Student: The target is Gene 33 protein: MQKFLDELEKVRNHTEDYDVYNSEAERTFRGLKAKFQKLIGKRALYICKSTKESRVVTIEAAYDRYIVLSYKYYGMDYEGSTKMSVTYQALLSGEDRLDVE

The starting nanobody is: QVQLQESGGGLVQAGGSLRLSCAASGRSVSTLTTGWYRQAPGKEREFVATIAVGDLTFYADSVKGRFTISRDNAKNTVYLQMNSLKPEDTAVYYCAAVDKWRDYVNVYDPSSYDYWGQGTQVTVSS

A model of the two together, with the target as the first chain:
């Protein structure tokens, strides 16, 4: 009896902890989305820690889990624009950095 | 239009410390990505350290834990604090900089940098 009740308590507590965790993560991402939606069109410096490269980018869009950036590139006889995505997790971890003008 | 002047080099015994300074003129160091490169006789110019936007720093593996790059906007100067110096650190040290709004920069690549100082000699004796 005691062992069975202990196991039920563990399952219930684990489930409730997941619900609280997911709610906090969702609020954090909504806050970041709202922040970046106000920054759409602004110029920023994007730095990728792993490649040690920086680029001038424009903030194009903000979605639930990531933002979209654009930058210009130059080939032989060609100037182009391309888009890339950066997750909020990569920004929070510092693997990617964005410094808005 | 940007001028960089290094100072603080000299002769030091192994295990000692030196602090290099890179004084900028013409523009604020807050508008620049600034780094240090070094060149020993007969060798190619080698990346040492860079301080980029938001004070993000990068170091060559050979100097990690011994060297620290920093920026003082009020003095318009970038510093390289060099500790635990080894004879292998003997070189001419160059300060280099580029506009922080440059479309593309690779901090390891000296061709990414537009402005260079004249260099300061660091000699580490056994």
């Amino acid at each position: 009896m005691q062992k069975f009740l202990d196991e039920l308590e563990k399952v219930r507590n684990h489930t409730e902890d997941y619900d609280v965790y997911n709610s906090e993560a969702e609020r954090t991402f909504r806050g970041l989305k709202a922040k970046f939606q106000k920054l759409i069109g602004k110029r920023a410096l994007y730095i990728c820690k792993s490649t040690k490269e920086s680029r001038v980018v424009t903030i194009e869009a903000a979605y639930d889990r990531y933002i979209v950036l654009s930058y210009k590139y130059y080939g032989m006889d060609y100037e182009g624009s391309t888009k890339m995505s950066v997750t909020y997790q990569a920004l929070l971890s510092g693997e990617d950095r964005l410094d808005v003008e | 239009q940007v001028q960089l002047q290094e100072s603080g080099g000299g002769l030091v015994q192994a295990g000692g410390s030196l602090r290099l300074s890179c004084a900028a003129s013409g523009r604020s160091v807050s508008t620049l990505t600034t780094g240090w490169y070094r060149q020993a006789p007969g060798k190619e110019r080698e990346f040492v350290a860079t301080i980029a936007v938001g004070d993000l720093t990068f170091y060559a593996d050979s100097v990690k834990g011994r060297f620290t790059i920093s920026r003082d906007n009020a003095k318009n100067t970038v510093y390289l604090q060099m500790n635990s110096l080894k004879p292998e650190d003997t070189a001419v040290y160059y300060c280099a900089a580029v506009d922080k709004w440059r479309d593309y920069v690779n901090v390891y690549d000296p061709s990414s940098y537009d402005y260079w100082g004249q260099g300061t000699q660091v000699t580490v004796s056994s």

Tutor: All structures and binding effects here are predicted, not measured.

Student: Numbering each chain sequentially, what comes of changing the binder's Gly54 to Phe and Phe58 to Gln?

Tutor: This step is predicted to be deleterious, so the start remains our reference, the best design so far. In CDR2, Gly54 only grazes the target's Arg97 and Asp99, while Phe58 rests against its Ile47 and Lys52. The variant has no reliable bound structure, and either replacement could be responsible.

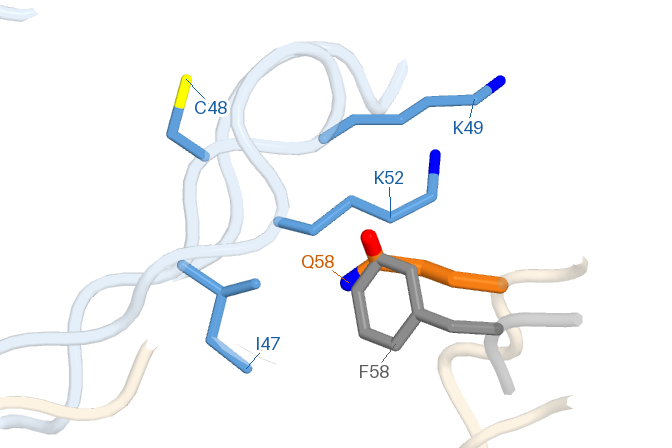
Phe58 to Gln, with the old side chain gray, the new one orange, and target Ile47, Lys49 and Lys52 blue. Here and below, any dashes link polar atoms that lie close in one sampled model; some don't hold up in repeat predictions, and the text doesn't count them.

Student: What about Lys100 to Trp with Val105 to His, in CDR3?

Tutor: The prediction is strongly deleterious. Lys100 brushes target Leu45, and Val105 forms a backbone hydrogen bond with target Ser54. The new rings might disturb the loop, but their placement is uncertain.

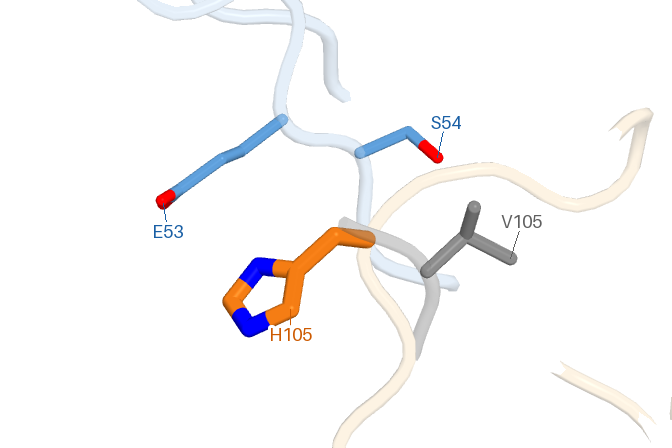
Val105 to His beside target Glu53 and Ser54.

Student: And Val107 to Tyr?

Tutor: It is predicted to be deleterious. Val107, also in CDR3, lies against target Lys52, and their backbones share a hydrogen bond. With no dependable model of the variant, the contacts leave this result unexplained.

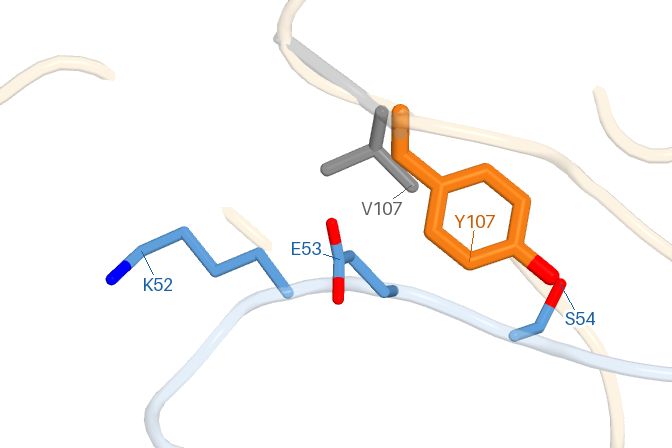
Val107 to Tyr, overlaid on the reference pose, with target Lys52, Glu53 and Ser54.

Student: How does Val105 to Gln fare?

Tutor: It comes out deleterious, with an uncertain pose. Glutamine has the same backbone groups to offer target Ser54, but valine's branching near the main chain favors an extended shape, which may support that bond.

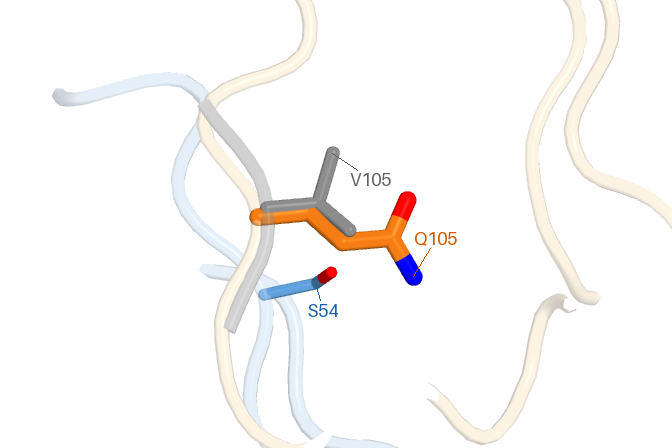
Val105 to Gln next to target Ser54.

Student: Suppose we combine Trp101 to Tyr and Val105 to Ile?

Tutor: Together they are predicted to be deleterious. CDR3's Trp101 covers the target's Arg43, Ala44, Leu45, Val56 and Glu101. Isoleucine keeps valine's branching, so I suspect the smaller ring at 101, though no trustworthy structure shows what is lost.

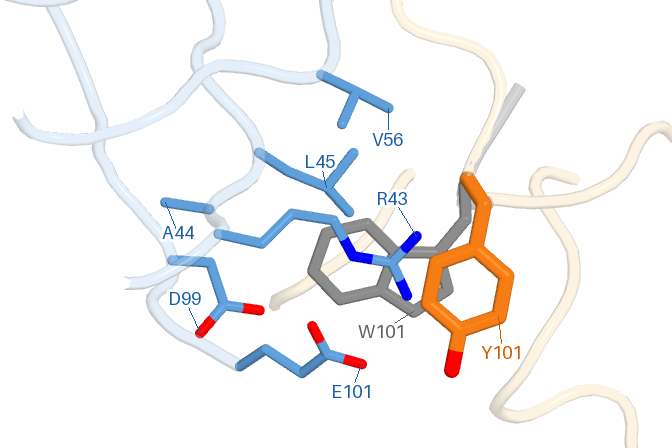
Trp101 to Tyr, overlaid on the reference pose, with target Arg43, Leu45 and Val56.

Student: What happens with Tyr104 to Asn and Asn106 to Asp?

Tutor: A large deleterious effect is predicted. Both original CDR3 residues lean on target Glu53, and Tyr104 also hydrogen-bonds to it and touches target Arg55. The new arrangement is unresolved, but losing the ring and putting an acid near a glutamate could both hurt.

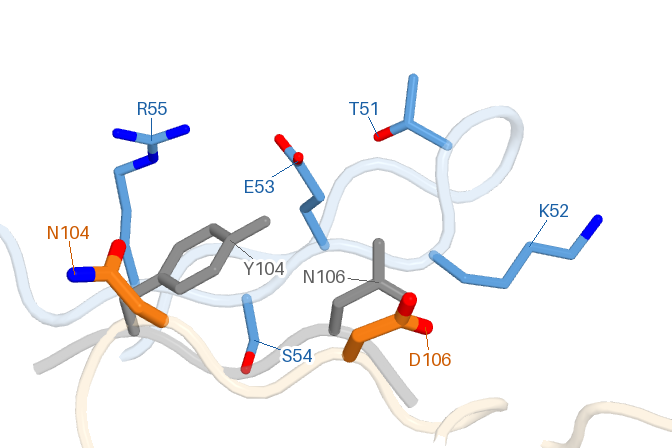
Tyr104 to Asn and Asn106 to Asp along target Thr51 through Arg55.

Student: And Phe58 to Gln paired with Val105 to His?

Tutor: That is strongly deleterious in the prediction, which settles on no clear complex. It removes the ring lying on target Ile47 and Lys52 and the branched residue opposite target Ser54. Their separate costs are unknown.

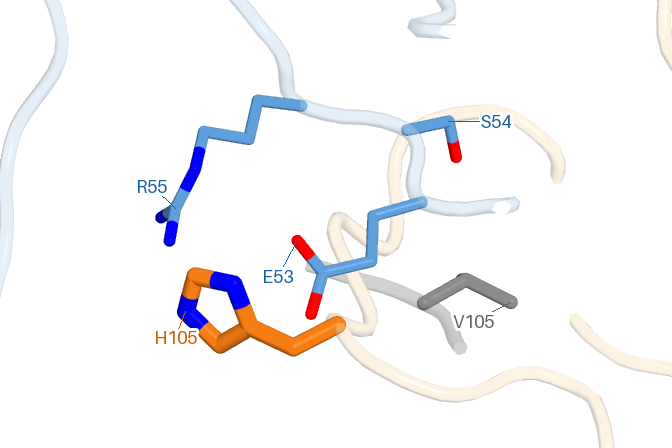
Val105 to His, superimposed on the reference pose, with target Glu53, Ser54 and Arg55.

Student: What does Trp101 to Arg do alone?

Tutor: It is predicted to be strongly deleterious. No reliable pose emerges, but a flexible, positive side chain plausibly suits the target's nonpolar Leu45 and Val56 poorly, and may repel its Arg43.

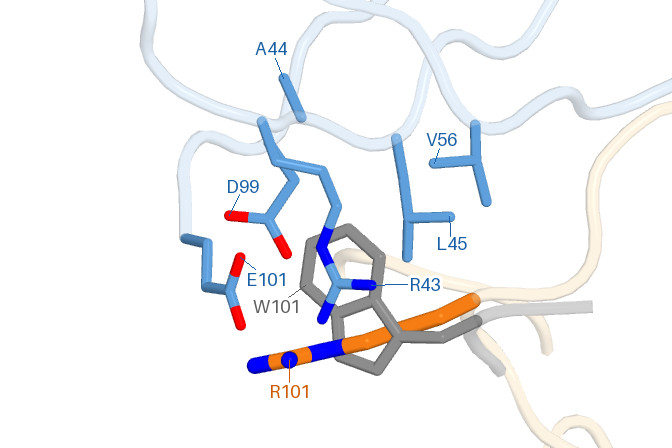
Trp101 to Arg, overlaid on the reference pose, with target Arg43, Leu45 and Val56.

Student: How about Trp101 to Asn with Asp103 to Gln?

Tutor: The expected effect is highly deleterious, and the pose is uncertain. Asp103 bonds to target Val56 through the backbone, as glutamine could in principle. The likelier problem is a small polar residue replacing the tryptophan over target Leu45.

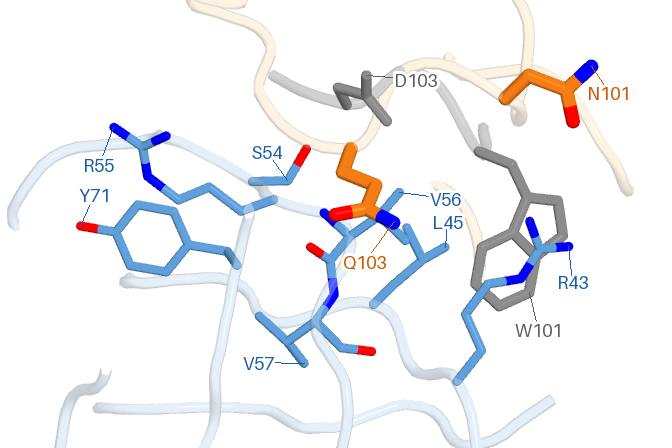
Trp101 to Asn and Asp103 to Gln, overlaid on the reference pose, with target Arg43, Leu45 and Val56.

Student: And Phe58 to Tyr with Trp101 to Met?

Tutor: This pair is computed to be deleterious. It adds a hydroxyl to the ring that meets target Ile47 and Lys52, and trades the broad ring on target Leu45 for a flexible chain. Without a credible structure, I cannot say which matters.

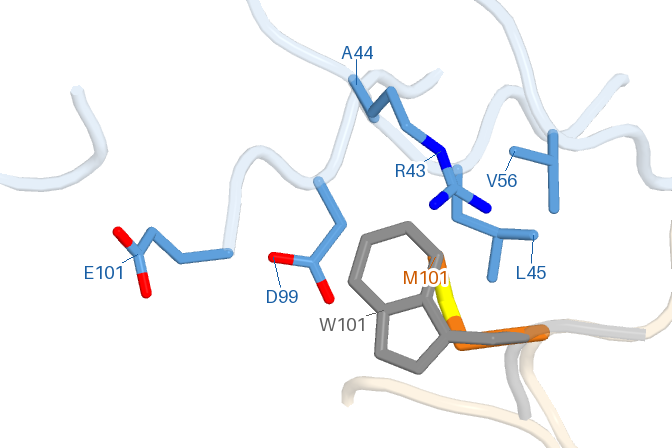
Trp101 to Met near target Arg43, Leu45 and Val56.

Student: What follows from Arg102 to Asp and Tyr104 to Asn?

Tutor: They are predicted to be strongly deleterious. Arg102 hardly reaches target Val56, so losing tyrosine's contacts with target Glu53 and Arg55 seems the simpler explanation. The new contacts are unknown, however, and reversing a charge in CDR3 may also contribute.

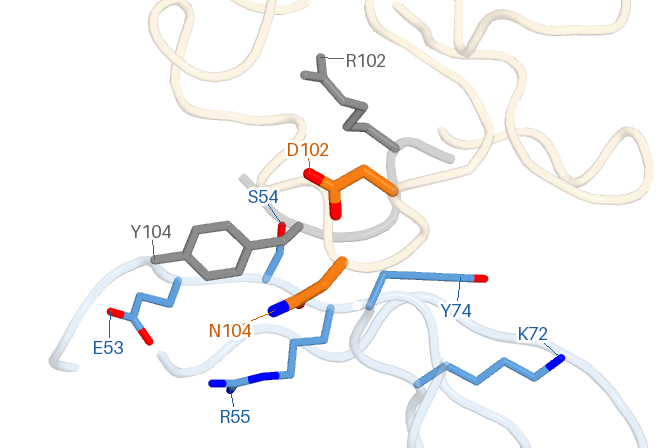
Arg102 to Asp and Tyr104 to Asn with target Glu53, Arg55 and Lys72.

Student: What of Val53 to Pro with Tyr104 to Leu?

Tutor: Again the prediction is highly deleterious, with no settled pose. Val53 in CDR2 nestles against the target's Leu45, Ile47 and Asp99. Proline may distort that loop, while leucine lacks tyrosine's ring and hydroxyl for engaging target Glu53.

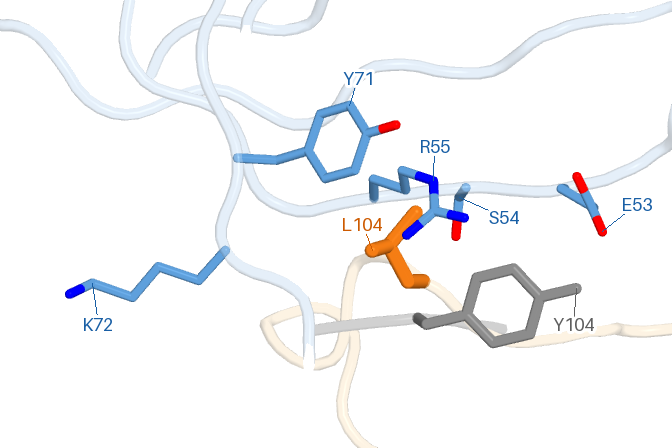
Tyr104 to Leu, superimposed on the reference pose, with target Glu53 and Arg55.

Student: And Val105 to Ala by itself?

Tutor: It is predicted to be strongly deleterious. Valine's bond to target Ser54 uses only backbone atoms, and the variant cannot be placed reliably, so contacts alone don't explain this. Its side chain may help hold CDR3 in shape.

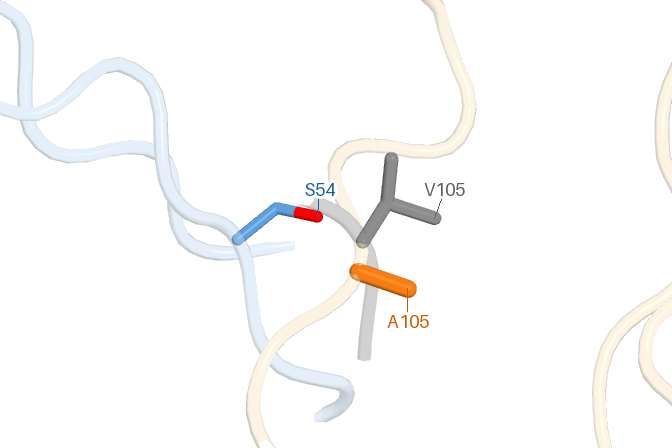
Val105 to Ala beside target Ser54.

Student: What about Val107 to Phe?

Tutor: This replacement is predicted to be strongly beneficial, and the variant becomes the reference. Phe107 keeps the backbone bond and packing with target Lys52, and also reaches target Glu53 and Ser54. The broad ring probably helps by covering more of that strand.

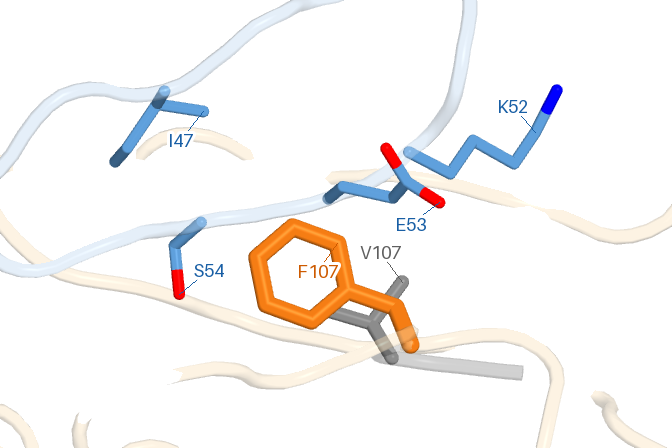
Val107 to Phe with target Ile47, Lys52, Glu53 and Ser54.

Student: From there, what do Phe107 to Tyr and Tyr108 to Thr do?

Tutor: The pair is predicted to be beneficial, and both carry forward. Tyr107 retains its contacts with target Lys52 and Ser54, stops packing against target Glu53, and adds a hydrogen bond to Ser54. Thr108 touches target Lys52, whereas Tyr108 has no consistent contact. Since tyrosine at 107 fares poorly in the starting design, its value may depend on the smaller neighbor.

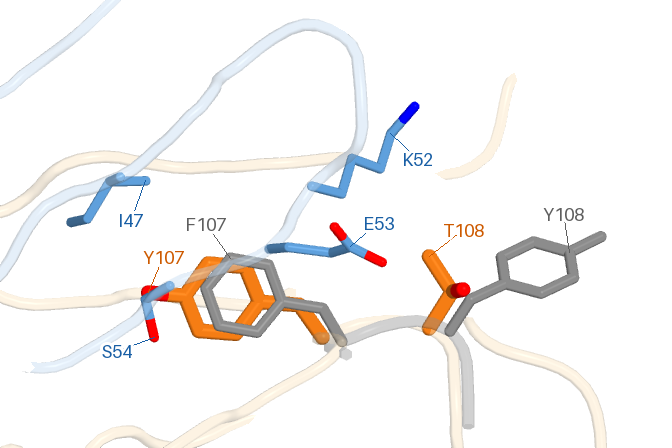
Phe107 to Tyr and Tyr108 to Thr with target Lys52, Glu53 and Ser54.

Student: How do Phe58 to Leu and Tyr59 to Asp compare?

Tutor: They are predicted to be neutral, so the reference stands. Phe58 here contacts the target's Ile47, Lys49 and Lys52, and leucine keeps only Lys49. Position 59 skims target Lys52 either way. The binder's framework residue Phe47 gains contact with that lysine, perhaps compensating.

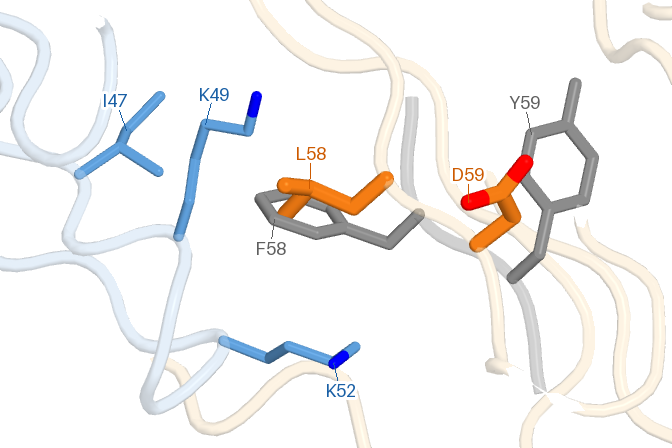
Phe58 to Leu and Tyr59 to Asp near target Ile47, Lys49 and Lys52.

Student: And Trp101 to Leu with Asp103 to Glu?

Tutor: The computed effect is neutral, and neither is kept. Leucine gives up tryptophan's broad coverage, merely brushing target Val56. Glu103 preserves the backbone bond to that valine, and binder Phe47 again meets target Lys52. That contact or the glutamate may offset the loss.

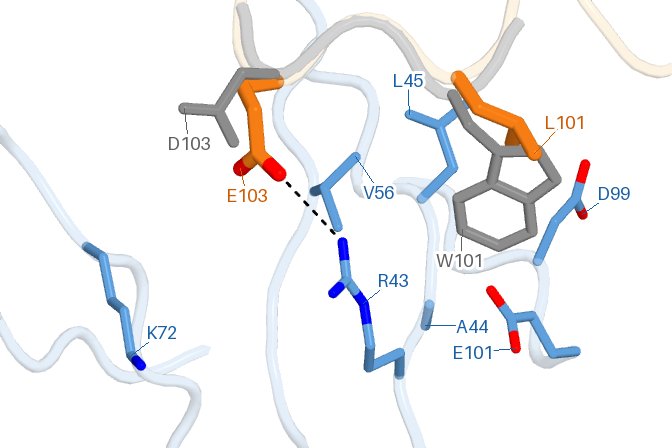
Trp101 to Leu and Asp103 to Glu with target Leu45, Val56 and Lys72.

Student: What happens with Phe58 to Val and Trp101 to Glu?

Tutor: This step is predicted to be strongly deleterious. The rings covering target Ile47 and Leu45 both disappear, and no convincing pose remains. A charge at binder position 101 probably suits that partly nonpolar patch less than leucine does.

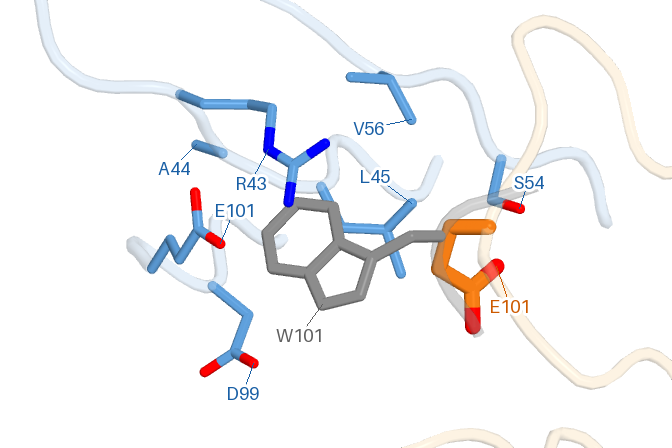
Trp101 to Glu, overlaid on the reference pose, with the target's Leu45, Val56, Asp99 and Glu101.

Student: And Asp103 to Glu with Val105 to Ile?

Tutor: The prediction is beneficial, and both enter the reference. Their backbone bonds to target Val56 and Ser54 persist. Binder Lys100 now rests against target Leu45, while Tyr107 loses its hydrogen bond to target Ser54. The loop may sit differently, but neither replacement can be credited alone.

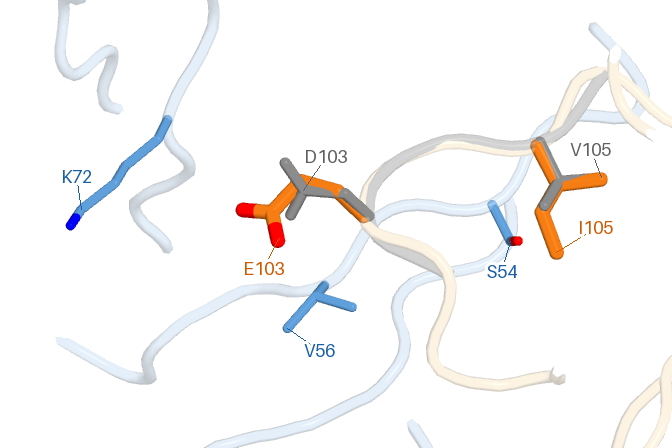
Asp103 to Glu and Val105 to Ile with target Ser54, Val56 and Lys72.

Student: Which design ranks highest overall?

Tutor: The one carrying Asp103 to Glu, Val105 to Ile, Val107 to Tyr and Tyr108 to Thr. It is predicted to be far better than the start, with a confidently modelled interface: QVQLQESGGGLVQAGGSLRLSCAASGRSVSTLTTGWYRQAPGKEREFVATIAVGDLTFYADSVKGRFTISRDNAKNTVYLQMNSLKPEDTAVYYCAAVDKWREYINYTDPSSYDYWGQGTQVTVSS

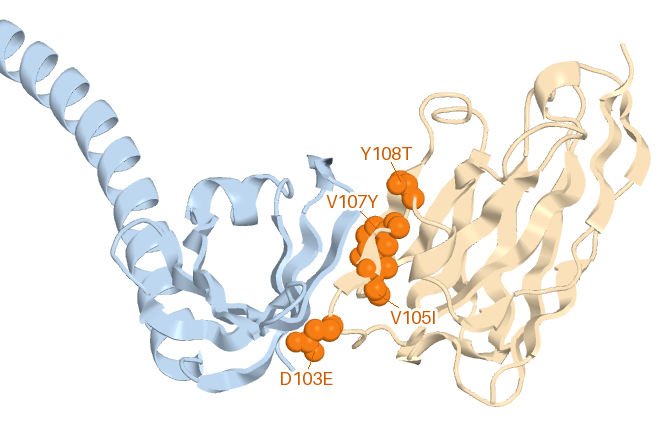
The whole final complex, with the target pale blue, the binder pale orange, and side chains differing from the start as orange spheres.

Student: So what does this target want from a binder?

Tutor: The predictions favor a CDR3 whose backbone at 103, 105 and 107 pairs with the target strand at Val56, Ser54 and Lys52. They prefer valine or isoleucine at 105, the latter together with Glu103, and an aromatic ring at 107, either phenylalanine or, alongside Thr108, tyrosine.

Around that pairing, they favor Trp101 over the target's Leu45 and Val56, Tyr104 against its Glu53 and Arg55, and nonpolar residues at binder positions 53, 56 and 58 around its Ile47. Leucine appears tolerable at 58 or 101 in the combinations seen. They argue against a charge at 101 and alanine or glutamine at 105 and, from paired replacements only, against losing Tyr104 or introducing Gln58, Asn101 or His105.